Fitting a minibinder to a bacterial hexapeptide transferase

The surface this binder covers is a mostly helical patch of aromatic and aliphatic side chains, interspersed with arginines. It belongs to the target, a bacterial transferase hexapeptide family protein. Nothing here has been tested at the bench: all structures and effects on binding are computed.

Target sequence: MNRVYKWYLRMHNSNYAFIRRFIEVMLHIIFSCDIPPEVKIGKNCKFAHNALGVVLHPKTVIGDNCSIGQNVTIDGRAGKTTVPVIGNNVLIGANALILGPVTIGDGAKIGAGAIVVKDVPPHATVIPEASRIIIEKHD

Starting binder, with 74 residues and three helices: PSEKEFADMPLAEAFDATIEIERIIRGKGKPPPGEPSPEFLAEMNRMKEAVRNEDGTYDFDKMDAYLDKVAAEN

This is the structural model for those sequences.
């Protein structure tokens, strides 16, 4: 079992308010991630690099068998009350940003560094544009 | 640093931070004002005693066992 996922289960399943808060704080101090106890994360999910830099909105929903890379942000948008819903068997690459009321369909693959602000169909792949390389002459 | 030194430092800070965050939440126009509830504080003190070493430091292995125990109580 992924180490951060084990910590998540401890706080998510606890009815003790102190335990929920304490574990959330421990995740922040030890692993530098922001995973609130309210987040719904399905079975067999994995956080790469102990969720380093991961930020999840409390209302986030993540299905089963998902893989979440480091520095992923899943959050709402200003003026909206709903946040992303992630399906099952989704791969979210490192540094992806998933914002606003969007649905990520089952089996989708979100490429590293992608900025996702629209629904992604099931089994679709989001490929972010590679950096431009500009070569200047030096004499 | 040793695992014991590492575990002791974050646990003490985590207890203090947990109380401060709870005060902020309860004091920011949320339904309960200001102070953590007596139940919240009692839970904290039970955990502190369960994970404390004889020298007054906190033990990461005892904390890990305590958290598994409390998780099973749901």

Each trial edits the template, the best design so far. Residues belong to the binder unless marked as the target's.

Problem 1. A17 grazes target V25, E43 lies against target Y16 and F18 and hydrogen-bonds to the latter's backbone, and D68 forms a salt bridge with target R10. Assume A17I, E43D and D68F are introduced. Is binding predicted to drop?

Solution. Yes, it is predicted to drop, and no reliable pose emerges. The shorter aspartate may miss the hydrogen bond, and phenylalanine cannot form a salt bridge.

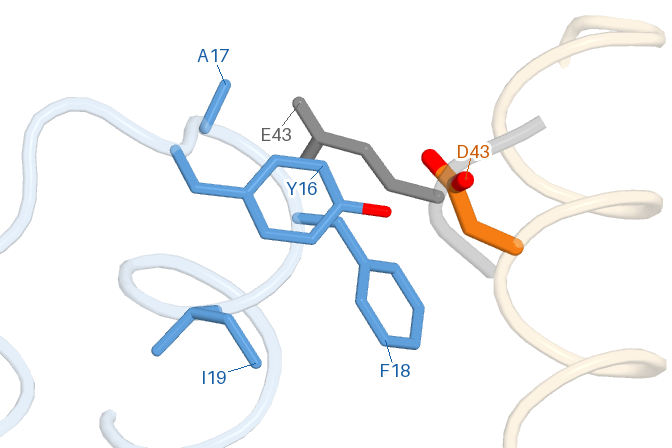
E43D is shown with the old side chain gray, the new one orange, and target Y16, A17, F18 and I19 blue. Only one of the repeated predictions is pictured each time, with dashes for its possible hydrogen bonds; a bond that most other predictions lack is treated as absent in the text.

Problem 2. E43 and M44 both touch target F18, while N74 hydrogen-bonds to target N13 and N15. Is the E43Y, M44L, N74Y variant predicted to be stronger than the template?

Solution. No, it is predicted to be far weaker, with an uncertain placement. Lost hydrogen bonds may contribute.

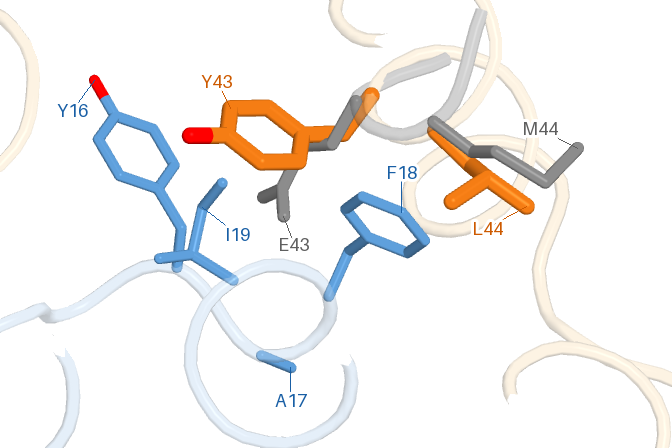
E43Y and M44L are overlaid on the earlier pose beside target Y16, A17, F18 and I19.

Problem 3. T18 meets target F18, R21 and F22, M63 meets target W7 and F22, and D68 pairs with target R10. True or false: T18V, M63V and D68E would boost predicted affinity.

Solution. False; predicted affinity falls, and the pose is unresolved. Valine may lack the reach needed at position 63.

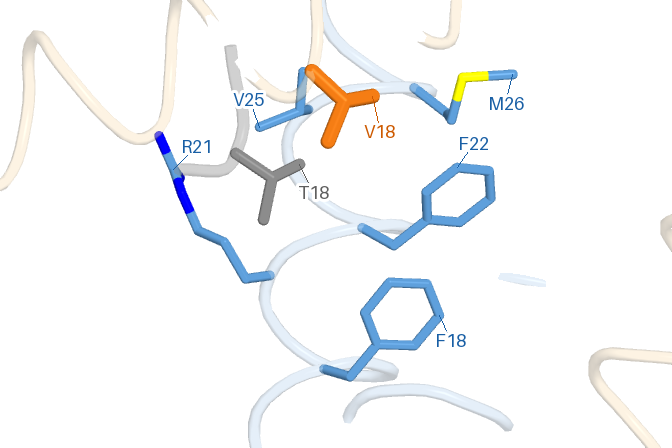
T18V appears with target F18, R21, F22, V25 and M26.

Problem 4. E43 and M47, on the second helix, contact target F18, while D64, on the third, pairs with target R10. Is the E43F, M47Y, D64Y variant a stronger binder?

Solution. No, it is modelled as much weaker and cannot be placed reliably. The rings may crowd the interface, and a charge partner for target R10 is gone.

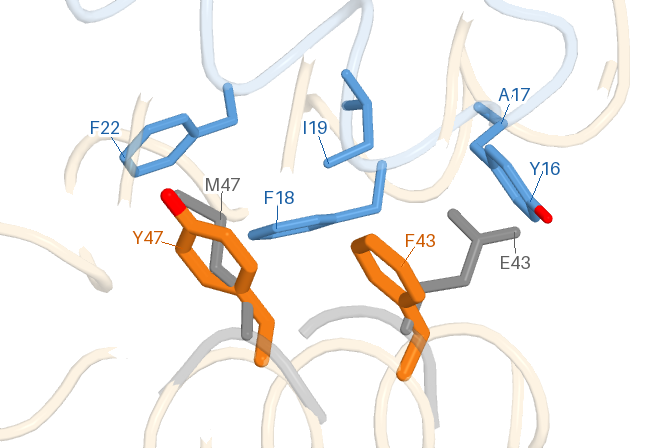
E43F and M47Y are overlaid on the earlier pose beside target Y16, A17, F18, I19 and F22.

Problem 5. E43 and M44 rest against target F18, and D64 engages target R10. Can I order E43M, M44V and D64R without worrying about losing binding?

Solution. No, predicted binding drops sharply, leaving no dependable pose. Arginine at position 64 plausibly repels target R10, though that edit is not isolated.

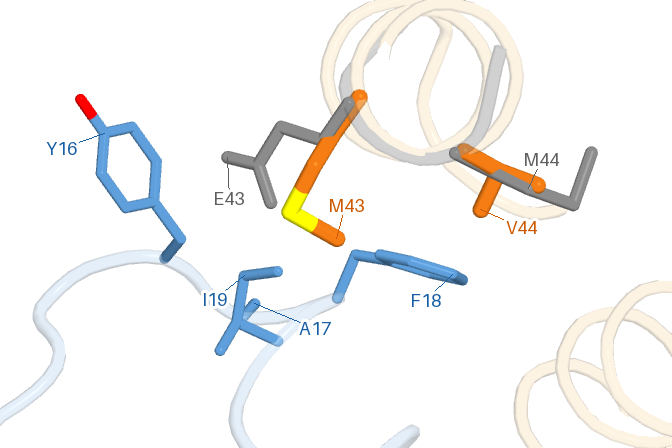
E43M and M44V are overlaid on the earlier pose beside target Y16, A17, F18 and I19.

Problem 6. E13 and R26, on the first helix, and P33, in a loop, make no lasting target contact. Do E13R, R26A and P33Y strengthen binding?

Solution. Yes, predicted binding strengthens, and this variant becomes the template. Only R13 reaches the target, brushing its I29. Elsewhere, P10 gains contact with target I30 and A17 with target I29, and E43 hydrogen-bonds to target Y16, while F15 and T18 lose target F18. The first helix may settle differently, but no single edit can take credit.

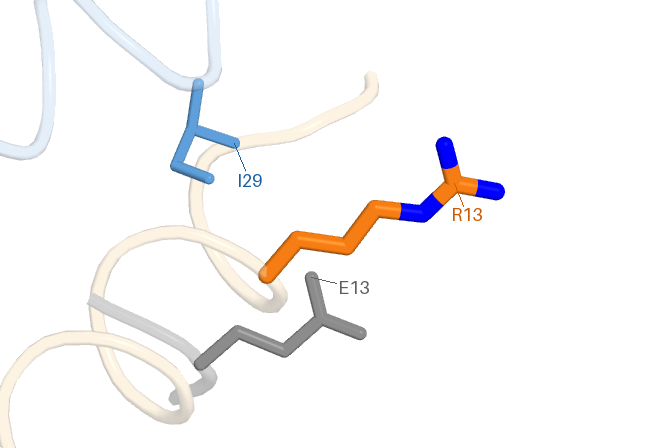
E13R appears with target I29.

Problem 7. I21 touches target R21, F40 touches target F18, and E43 hydrogen-bonds to target Y16. Assume I21Y, F40K and E43W are introduced. Is binding predicted to drop?

Solution. Yes, a drop is predicted. Y21 and K40 keep those neighbours, and W43 lies against target Y16, F18 and I19 without the hydrogen bond. Losing that bond or the F40 ring may outweigh the added packing.

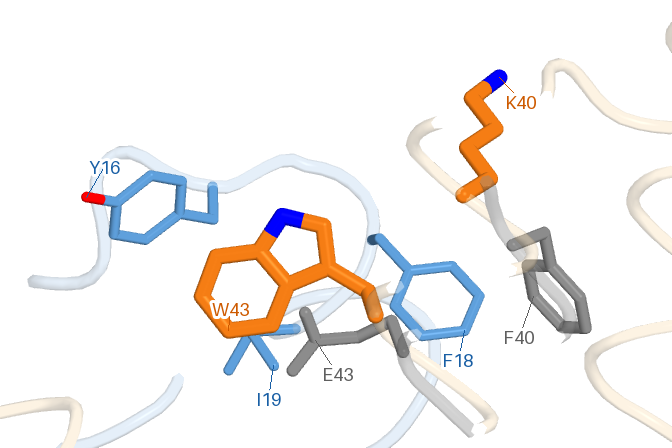
E43W and F40K appear with target Y16, F18 and I19.

Problem 8. M44 sits against target F18. Is the M44W variant stronger than the template?

Solution. No, it is predicted to be weaker, with no settled pose. Tryptophan is probably too bulky for this spot.

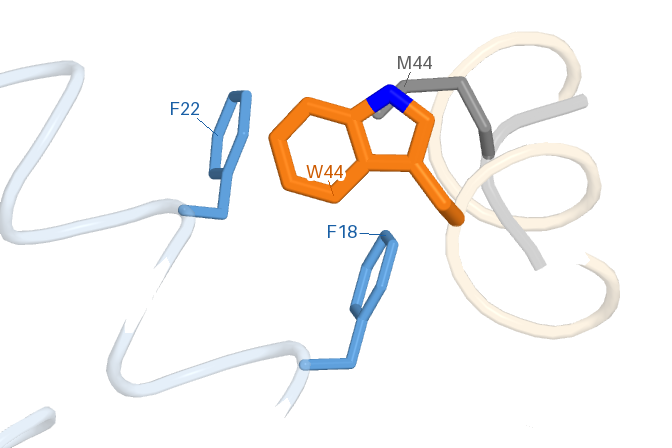
M44W is overlaid on the earlier pose beside target F18 and F22.

Problem 9. M63 contacts target F22 and M26, while P1 and A72 have no steady target partner. True or false: P1M, M63L and A72E would boost affinity.

Solution. False; predicted affinity stays about level, and the template is kept. L63 retains target F22 but loses target M26, while L67 gains target F22. Leucine seems a tolerable hydrophobic substitute.

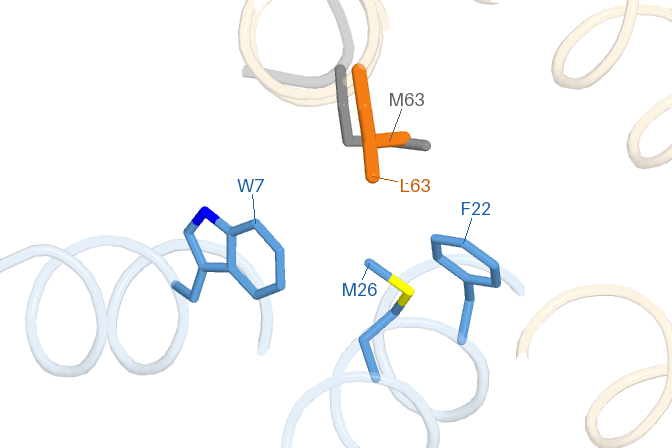
M63L appears with target W7, F22 and M26.

Problem 10. F40 touches target F18, M47 touches target F18 and F22, and K4 has no steady contact. Is the K4D, F40M, M47I variant a stronger binder?

Solution. No, it is computed to be far weaker, and its pose is doubtful. Reshaping two side chains around target F18 may spoil the fit, even though both stay hydrophobic.

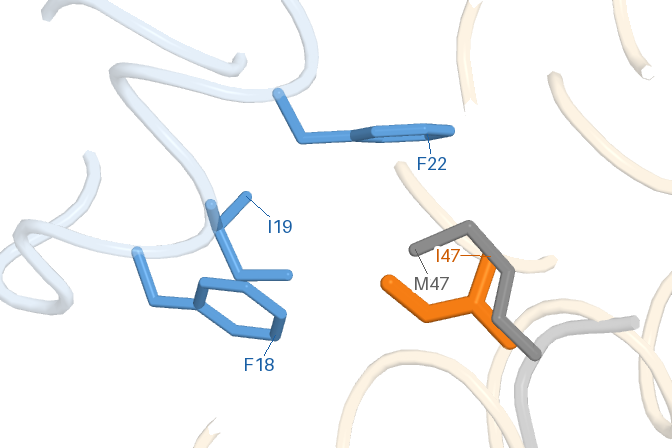
M47I appears with target F18, I19 and F22.

Problem 11. R13 brushes target I29, I21 meets target R21, and F60, on the third helix, meets target W7 and I30. Can I order R13V, I21E and F60V without losing binding?

Solution. No, binding is expected to drop. V13 and E21 hold no contacts, and the binder shifts, with V60 against target R3, W7 and F31. The replaced side chains may have helped fix its orientation.

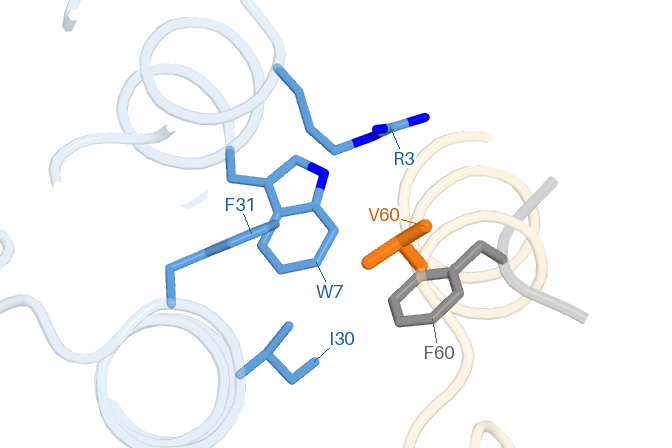
F60V appears with target R3, W7, I30 and F31.

Problem 12. P10, in the first helix, touches target I30. Does P10V strengthen binding?

Solution. Yes, predicted binding strengthens greatly, and P10V joins the template. V10 covers target M26 as well as I30, R13 settles against target I29, and F15 and T18 regain target F18. Valine probably fits this hydrophobic patch better, and removing proline may relax the helix.

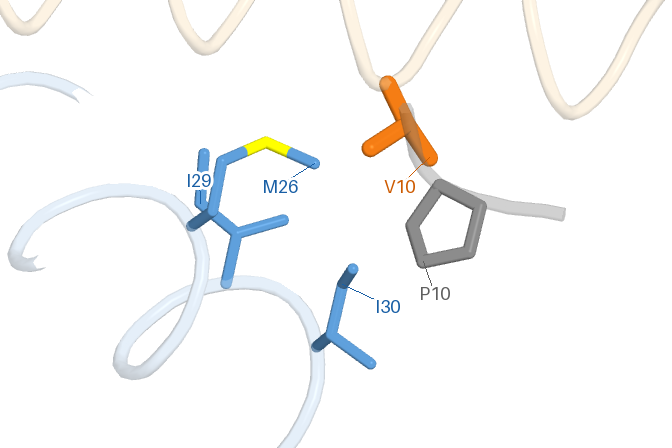
P10V appears with target M26, I29 and I30.

Problem 13. P32 lies in a loop, without steady target contact. Assume P32S is introduced. Is binding predicted to drop?

Solution. Yes, it is predicted to drop steeply, and no trustworthy pose remains. Contacts do not explain this; proline may stiffen the loop linking the first two helices.

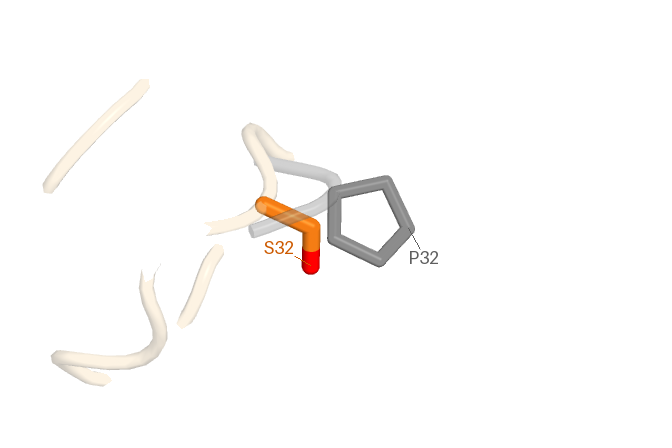
P32S is overlaid on the earlier pose, with no target residue close enough to draw.

Problem 14. M44 touches target F18, M63 touches target W7 and F22, and N74 skims target residues N13 to Y16. Is the M44I, M63N, N74F variant stronger than the template?

Solution. No, it is predicted to be far weaker. F74 meets target Y16, but N63 loses target W7, and target F18 is only grazed by I44 and lost by F15 and T18. Poorer coverage of these two rings is a likely cause.

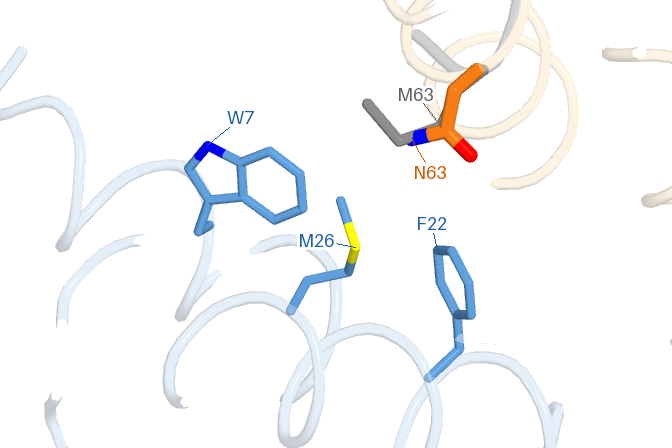
M63N appears with target W7, F22 and M26.

Problem 15. I21 leans on target R21. True or false: I21A would boost affinity.

Solution. False; predicted affinity stays about level, so the template stands. Alanine still touches target R21, suggesting that the extra bulk is dispensable.

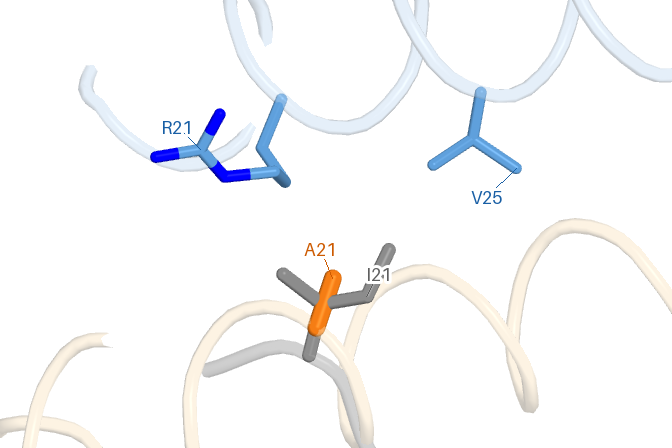
I21A appears with target R21 and V25.

Problem 16. I21 contacts target R21, M44 contacts target F18, and A72 has no steady partner. Is the I21A, M44S, A72E variant a stronger binder?

Solution. Yes, it is predicted to be stronger and becomes the template. A21 just grazes target R21, S44 still touches target F18, and E72 makes no steady contact. Since I21A alone changes little and A72E appears in a neutral variant, M44S is the likeliest contributor, perhaps by easing crowding, but it is never tried alone.

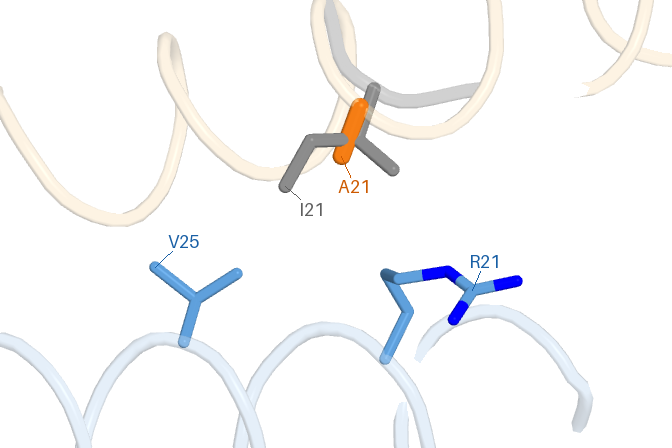
I21A is drawn beside target R21 and V25.

Problem 17. Loop residue P32 and second-helix residues L41 and A42 lack steady target contacts. Can I order P32S, L41I and A42E without losing binding?

Solution. No, binding is predicted to fall. The new residues also stay off the target, and R13 loses target I29. A looser loop could again be responsible.

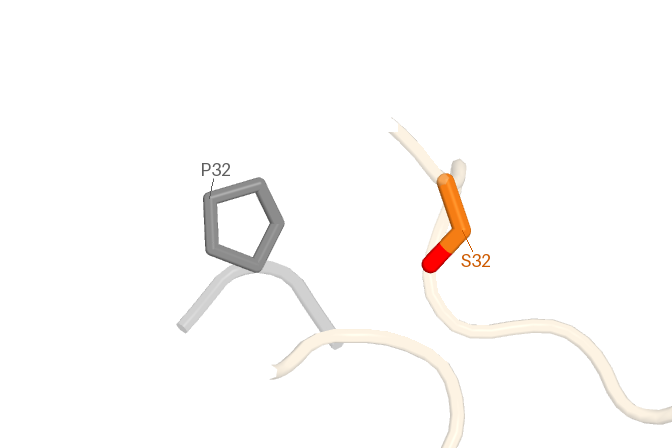
P32S is shown with the old binder overlaid on the new pose and no target residue close enough to draw.

The best design comes from trial 16 and carries P10V, E13R, I21A, R26A, P33Y, M44S and A72E. It is predicted to bind far better than the start, with a confidently modelled interface.

Final sequence: PSEKEFADMVLARAFDATIEAERIIAGKGKPPYGEPSPEFLAESNRMKEAVRNEDGTYDFDKMDAYLDKVAEEN

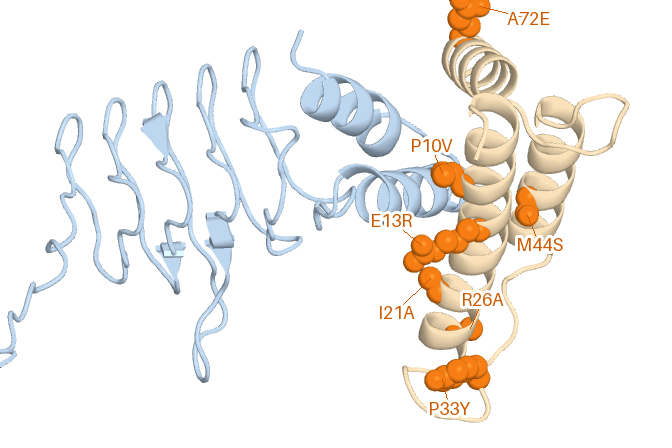
The final complex shows the target in pale blue and the binder in pale orange, with changed side chains as orange spheres.

The predictions favor a hydrophobic centre with acidic partners for the target's arginines. F15, T18, F40 and M47 enclose target F18, with E43 and a small residue at position 44 alongside. Valine at position 10 covers target M26 and I30. Position 63 suits methionine or leucine against target F22, while hydrophobic L67 and V70 together cover target W7, Y16 and I19. E22 pairs with target R21, and D64 and D68 with target R10.

The predictions disfavor tryptophan at position 44 and serine in place of P32. They also argue for keeping F40, E43, M47, F60, D64 and D68, although that evidence comes only from combined edits.